# Side-chain edits in a minibinder against a RelE/ParE family toxin

The target was a type II toxin-antitoxin system RelE/ParE family toxin from Verrucomicrobiota.

Target sequence: MREIVFYESDLGNKPVEEFLDNLDPAPRAKVVRTLELLRAQHIVPSKFWQKLSGTNLWELRVEYAGNIYRLLAATAKGNRVILVHGFQKKSQKTPRQDMEIAEQRQKGYLQTHGYL

Starting binder sequence: MRFFSERTFRRLKRMSRAELVALVAAEAGGSGDVTEAEQHELADTLIRMIRMQEAQEAEEEAQQ

Here is the predicted structure of the unmutated complex.
């Protein structure tokens, strides 16, 4: 069983929670439902949970009504999955800017909360 | 965790399950990807999110 953690900056900003707060209720519920599955299931299909090549990040893909919502995550001790960045873009590849944001937050989290 | 703004939360917690199913269907915009079964599943997810936020607010009030 995974522990889902929402990243919080040193200043108290919660960017993934803010991303979700900007979604309409139904797509927001789809993201939350998918997180419930990620938390509870030992094996998660690679269709919606994949490690990003060349990084130490994972991506959760959530499809709803023809839209794709993406959450980037770091992993840490204790089966923790730290959600560091959320975005909605139609490109098949994760954009470089979104990856850089997530990597910066991953680094900050690990420096504060322990090492891999 | 707080799932909804206070305005949205007040609106959603007054809605019946049937009204939440209809909300999910309306927000899909006629997309063929959202089946009736998924509409019900997401309405039930919204209900769980509402209940979790109610519990969080009650806990915060009790600690004042």
């Amino acid at each position: 069983m995974r522990e889902i953690v929402f990243y919080e900056s040193d200043l108290g900003n919660k960017p993934v929670e803010e991303f979700l707060d900007n979604l309409d209720p139904a797509p927001r519920a789809k993201v939350v439902r998918t997180l419930e599955l990620l938390r509870a299931q030992h094996i998660v299909p690679s269709k919606f949970w994949q490690k990003l090549s060349g990084t130490n990040l994972w991506e959760l893909r959530v499809e709803y009504a023809g839209n794709i919502y993406r959450l980037l995550a770091a992993t840490a001790k204790g089966n923790r999955v730290i959600l560091v960045h959320g975005f909605q873009k139609k490109s098949q590849k994760t954009p470089r800017q979104d990856m850089e944001i997530a990597e910066q937050r991953q680094k900050g989290y690990l420096q504060t909360h322990g090492y891999l | 965790m707080r799932f909804f703004s206070e305005r949205t939360f007040r609106r959603l917690k007054r809605m019946s399950r049937a009204e939440l199913v209809a909300l999910v269907a309306a927000e899909a915009g006629g997309s063929g990807d959202v089946t009736e079964a998924e509409q019900h599943e997401l309405a039930d997810t919204l209900i769980r999110m509402i209940r979790m936020q109610e519990a969080q607010e009650a806990e915060e009030e009790a600690q004042q």

All structures and binding changes reported here were predicted by computation, not observed in experiments.

## Step 1: M49V

M49, in the binder's third helix, packed against target R28, A29 and V32. Carrying M49V, the binder was probably much weaker than the starting design, which remained the current lead. Valine reached only V32, and binder F3 lost its backbone hydrogen bond to target R28. The short, branched side chain likely could not span this patch.

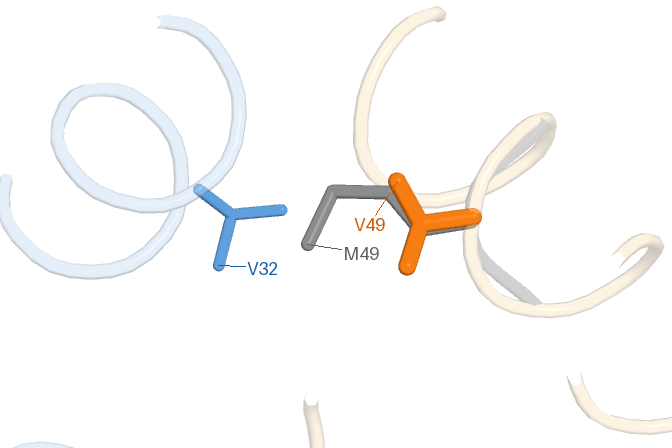
M49V beside target V32, with the old binder laid onto the new pose (old side chain gray, new one orange, target residues blue). Each close-up shows one of several predicted models, with close polar atoms joined by dashes; the description keeps to bonds found in a majority of the models.

## Step 2: F3W/E27D

Binder F3, in the N-terminal loop, touched target V32 and made a backbone hydrogen bond to R28. E27, in the second helix, packed on target A26 and bonded to its backbone, near the like-charged D24. For the F3W/E27D variant, the predicted strength of binding grew, and it became the current lead.

W3 kept the old contacts and added target F6. D27 stayed against A26 and near D24 but now hydrogen-bonded to Y64. The larger ring, the new bond or both may have helped.

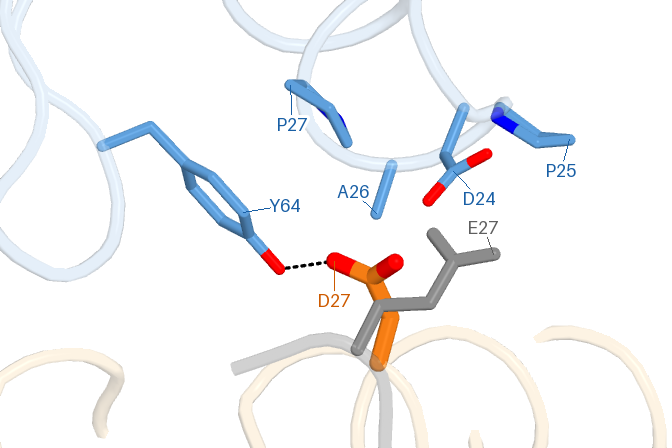
E27D with target D24, P25, A26, P27 and Y64.

## Step 3: V24A/Q39L

Binder V24, in the second helix, packed on target A26, while Q39, in the third, had no consistent partner. Where V24A/Q39L was made, the modelled affinity fell sharply. A24 formed a backbone hydrogen bond to target Y64 but left A26, and L39 only grazed Y64. Binder D27 lost its bond to Y64, a possible cause that could not be assigned to either edit.

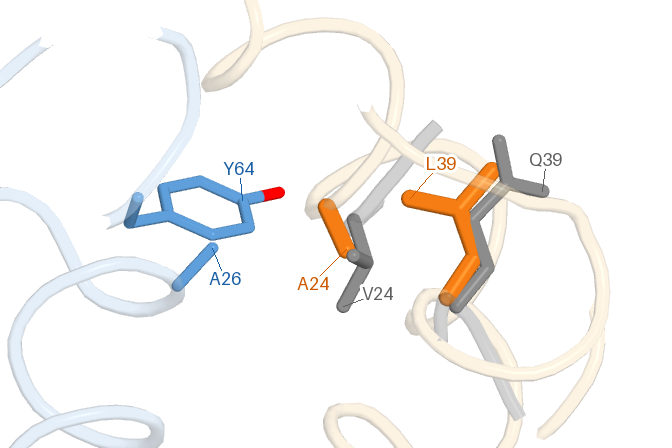
V24A/Q39L with target A26 and Y64.

## Step 4: D27L

Binder D27 lay against target A26 and near D24, and hydrogen-bonded to Y64. The D27L change seemed to hurt predicted binding badly. Leucine packed on D24 and A26, removing the charge repulsion, but its side chain could not bond to Y64. That polar contact was probably worth more than the repulsion cost.

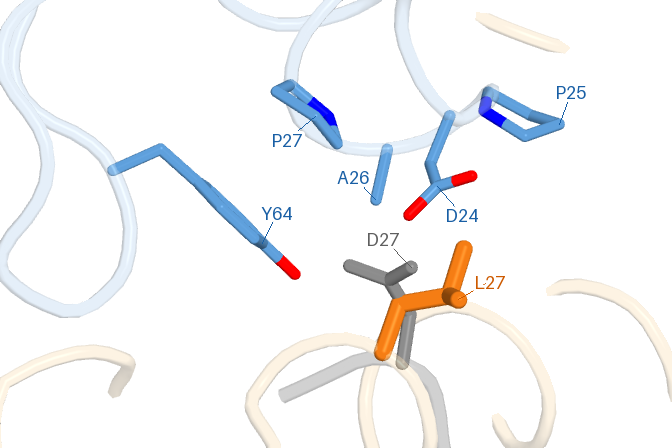
D27L with target D24, P25, A26, P27 and Y64.

## Step 5: S31I/L42F

Binder S31, in the loop between the second and third helices, brushed target A65. L42, in the third helix, packed on target A29, K30 and Y64. Carrying S31I/L42F, the binder was probably far weaker than the current lead. No reliable binding arrangement emerged, so new contacts could not be read. Both edits added bulk, and either might have crowded the interface.

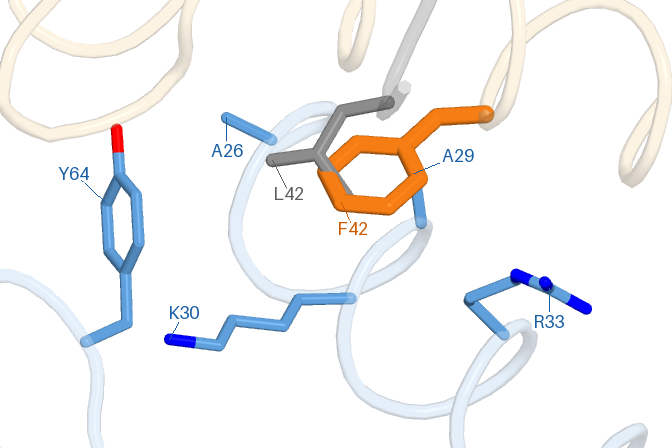
L42F with target A26, A29, K30, R33 and Y64.

## Step 6: V34Y/M49F

Binder loop residue V34 touched target Y64 and A65, and M49 covered target R28, A29 and V32. For the V34Y/M49F variant, the computed strength of binding shrank greatly. The binder shifted, with Y34 retaining only Y64 and F49 lying on V32 and E36. The bond from binder D27 to target Y64 also disappeared. Either ring may have been too large for the original fit.

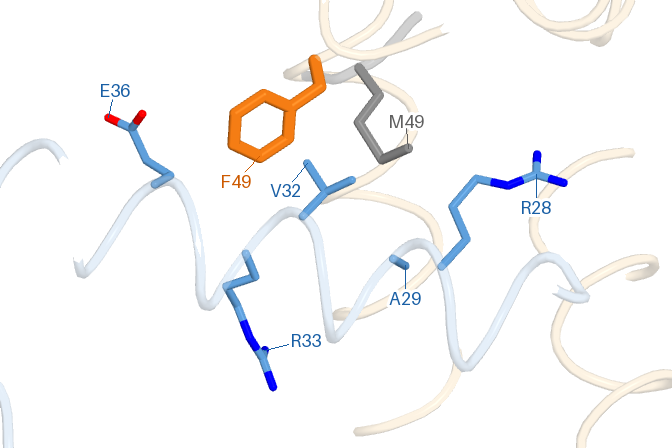
M49F with target R28, A29, V32, R33 and E36.

## Step 7: S31W

Binder S31 made only light contact with target A65. Where S31W was made, the predicted affinity dropped steeply. Tryptophan packed on both A65 and G66 of the target, so the contacts did not explain the loss. The binder's glycine-rich loop may accommodate a large side chain poorly.

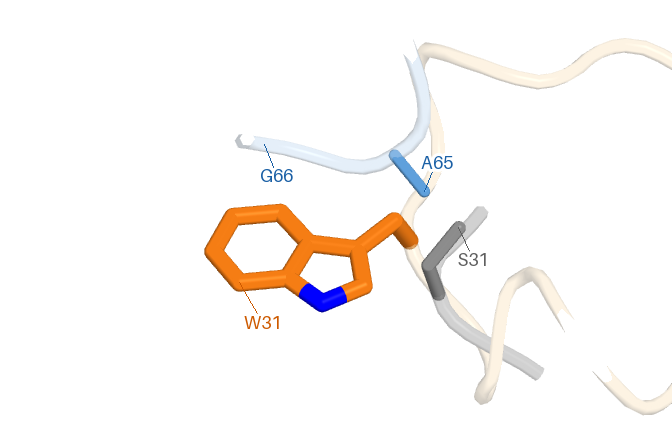
S31W with target A65 and G66.

## Step 8: L42Y

Binder L42 sat among target A29, K30 and Y64. The L42Y change seemed to hurt modelled binding. Tyrosine kept K30 and Y64 but lost A29. Binder D27 also lost its bond to target Y64, and binder E38 its salt bridge to target K30. The rigid ring probably fitted less well than leucine and disturbed its neighbours.

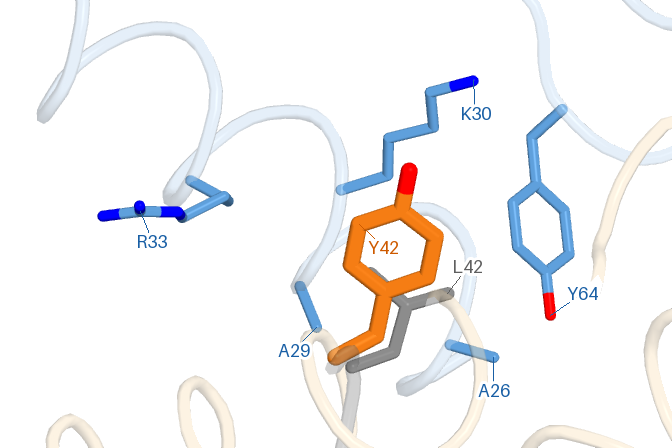
L42Y with target A26, A29, K30, R33 and Y64.

## Step 9: M49Y

Binder M49 lay across target R28, A29 and V32. Carrying M49Y, the binder was probably much weaker than the current lead. Tyrosine touched V32 and E36 instead, and binder W3 exchanged target F6 and R28 for other partners. Valine, phenylalanine and tyrosine had all lost R28 and A29, suggesting that the site needed methionine's slender, flexible chain.

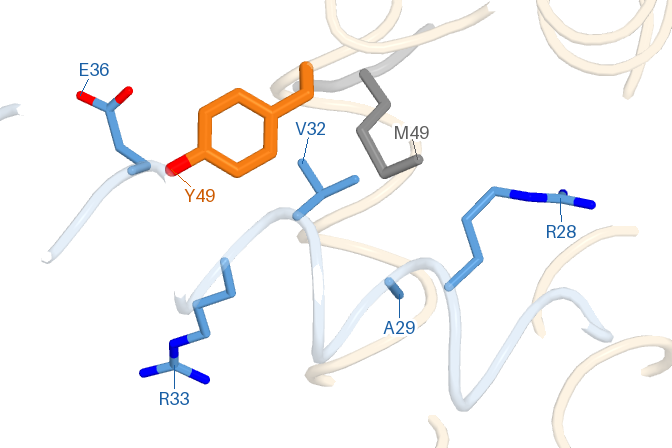
M49Y with target R28, A29, V32, R33 and E36.

## Step 10: L23Y

Binder L23, in the second helix, made marginal contact with target P25. For the L23Y variant, the predicted strength of binding grew, and it became the current lead, retaining F3W/E27D.

Y23 packed on P25, and aromatic rings often pair well with proline. Binder D33 also gained packing and a backbone hydrogen bond at target A65, although binder V24 left target A26. Better coverage of P25 and the added loop contact both plausibly contributed.

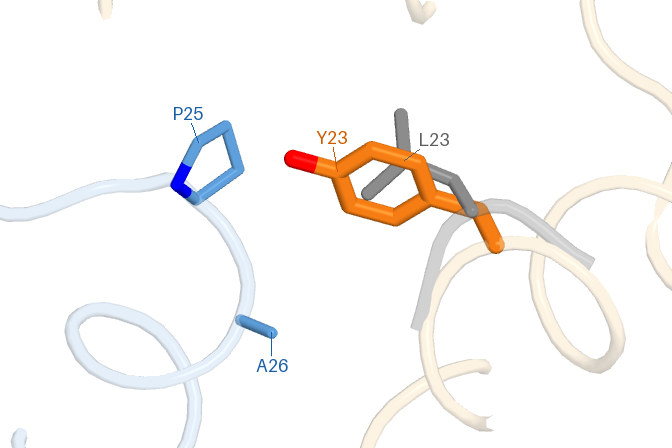
L23Y with target P25 and A26.

## Step 11: D27E/L42A

Binder D27 touched target A26 and bonded to Y64, while L42 packed on target A29, K30 and Y64. Where D27E/L42A was made, the computed affinity fell a long way. The binder moved, leaving E27 on target P25, still near D24, and A42 on A26 alone. Neither residue held Y64 any longer, which may explain the shift, though their effects were not separated.

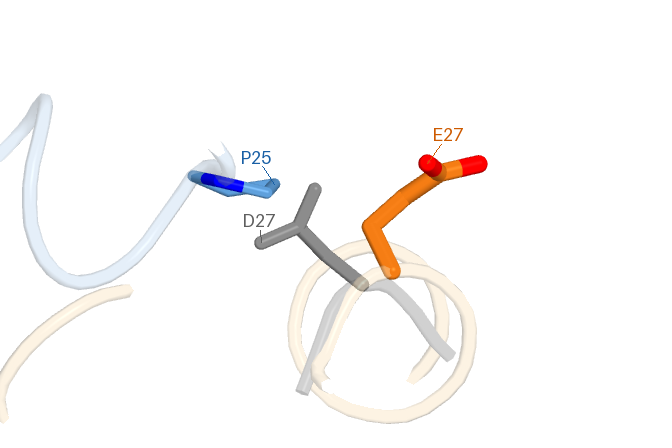
D27E with target P25, the old binder laid onto the new pose.

## Step 12: E38K/L42Y

Binder E38, in the third helix, packed against target K30 and formed a salt bridge with it. L42 shared K30 and also touched target A29 and Y64. The E38K/L42Y change seemed to hurt predicted binding severely, and the complex could not be placed with confidence. L42Y had been unfavorable in an earlier lead, and lysine facing lysine probably added repulsion.

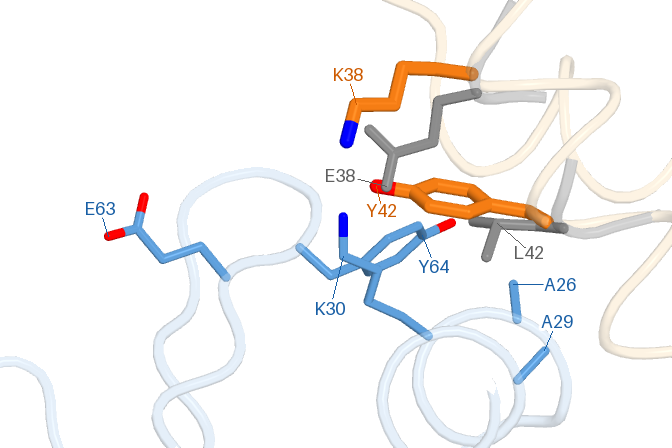
E38K/L42Y with target A26, A29, K30, E63 and Y64, the variant laid onto the earlier design's pose.

## Step 13: E38K

This edit replaced only binder E38, the salt-bridge partner of target K30. Carrying E38K, the binder was probably far weaker than the current lead. Again there was no dependable binding arrangement. The charge reversal was thus sufficient by itself, likely because it put a positive group beside K30.

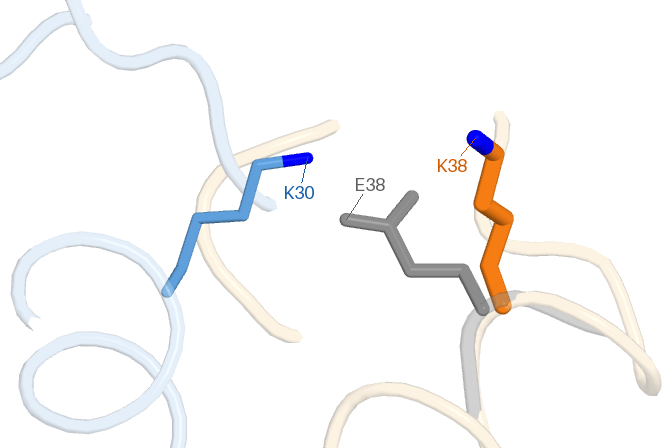
E38K with target K30, the variant laid onto the earlier design's pose.

## Step 14: L46V

Binder L46, in the third helix, packed on target P25 and A29. For the L46V variant, the modelled strength of binding shrank. Valine only skimmed both residues. These small target side chains project little, so leucine's extra length was probably needed to reach them.

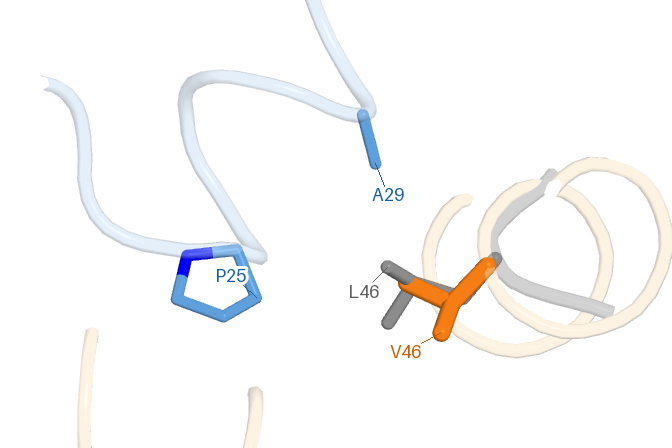
L46V with target P25 and A29.

## Step 15: F4Y

Binder F4, in the N-terminal loop, rested on target P25 and R28. Where F4Y was made, the predicted affinity declined markedly. Tyrosine kept both contacts and added a hydrogen bond to the P25 backbone, while binder W3 lost target F6. That loss, or the cost of burying a hydroxyl, may have outweighed the new bond.

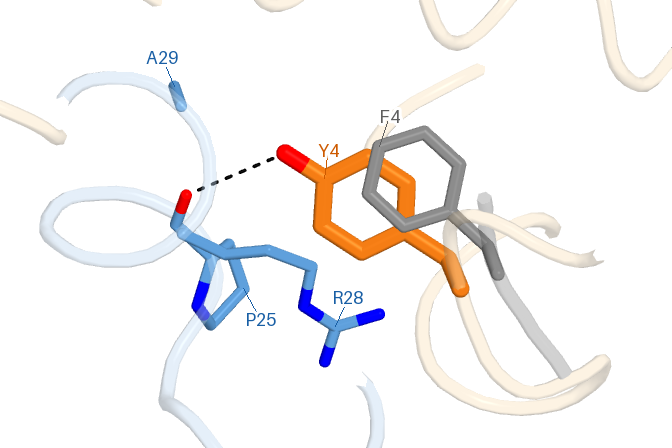
F4Y with target P25, R28 and A29.

## Step 16: E38W

Binder E38 met target K30 through both packing and a salt bridge. The E38W change seemed to do little to computed binding, and the current lead was kept. Tryptophan gave up the salt bridge but packed on target K30 and R33. An aromatic face can sit well against positive side chains, which may have compensated here, whereas lysine offered only a like charge.

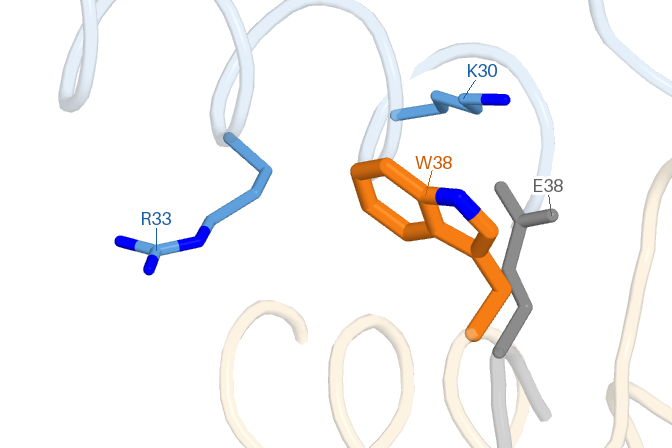
E38W with target K30 and R33.

## Step 17: A28M

Binder A28, in the second helix, lightly touched target Y64 and A65. Carrying A28M, the binder was probably much weaker than the current lead. Methionine found no stable target partner, and binder S31 and D33 both lost their hold on target A65. The longer side chain likely displaced the adjoining binder loop.

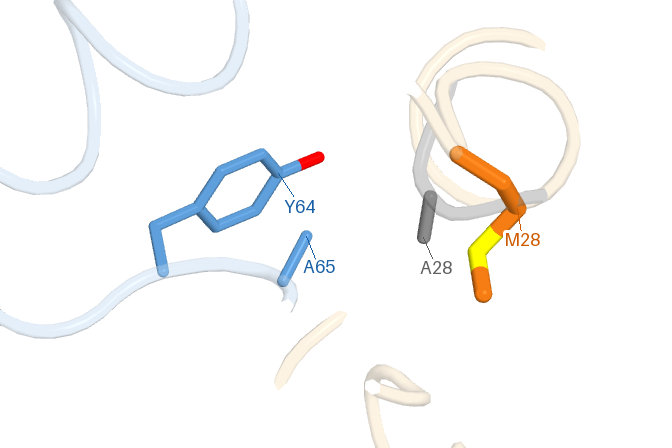
A28M with target Y64 and A65.

## Step 18: L42M

Binder L42 contacted target A29, K30 and Y64. For the L42M variant, the expected strength of binding shrank. Methionine kept K30 and Y64 but traded A29 for A26, and binder W3 lost target F6. Tyrosine and alanine had also missed A29, so leucine's branched shape probably suited this space best.

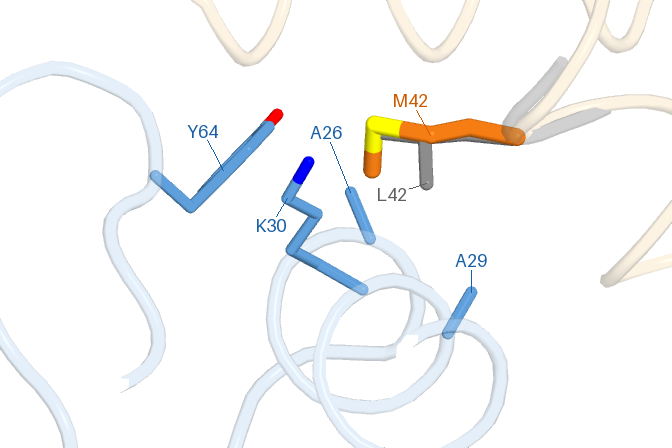
L42M with target A26, A29, K30 and Y64.

## Step 19: S31G/E41D

Binder S31 packed on target A65, and E41, in the third helix, packed and formed a salt bridge with target R33. Where S31G/E41D was made, the predicted affinity fell substantially. G31 had no lasting contact, while D41 kept both interactions with R33. A looser loop or poorer salt-bridge geometry could have been responsible, but neither edit was tested alone.

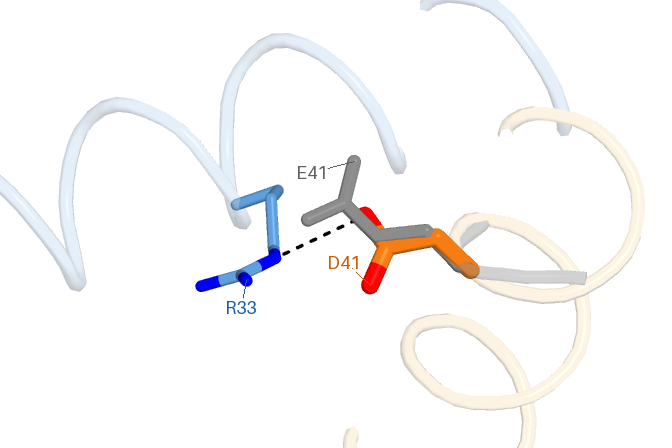
E41D with target R33.

## The final design

The best design was the lead from step 10, carrying F3W/L23Y/E27D. Its interface was modelled with confidence, and it was predicted to bind far more strongly than the starting design.

Final binder sequence: MRWFSERTFRRLKRMSRAELVAYVAADAGGSGDVTEAEQHELADTLIRMIRMQEAQEAEEEAQQ

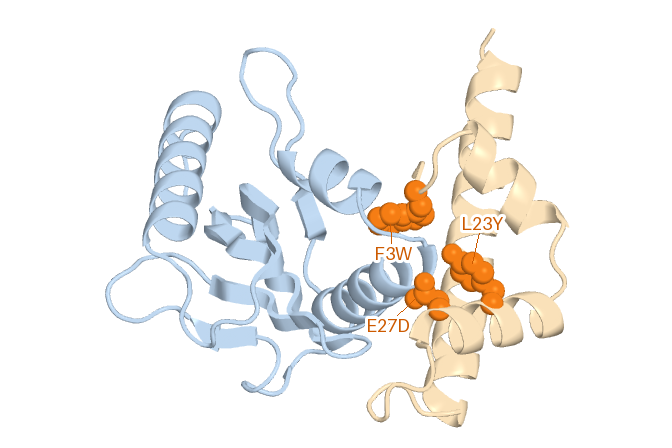
The final complex, with the target pale blue, the binder pale orange and side chains that differ from the start as orange spheres.

## What the predictions favored

The predictions favored closely fitted hydrophobic side chains along the target helix that includes P25 and V32. Binder L42 covered target A29, K30 and Y64, L46 reached P25 and A29, and M49 spanned R28, A29 and V32. Aromatic residues suited the edges, with binder F4 and Y23 on target P25, and W3 on target F6 and V32. The benefit of W3 was seen only together with E27D.

Among polar contacts, the favored design had a short acidic side chain at binder position 27, bonded to target Y64. Binder E38 and E41 faced target K30 and R33, and binder R48 paired with target E36, though R48 was never varied. Position 38 also tolerated tryptophan. Small residues at binder positions 28 and 31 appeared to let the loop containing D33 and V34 lie against target Y64, A65 and G66.

The predictions argued against a positive charge opposite target K30, leucine at binder position 27, tyrosine at 4, and bulk at 28 or 31. They also disfavored shortening L46 or M49, placing rings at 42 or 49, and even exchanging L42 for methionine.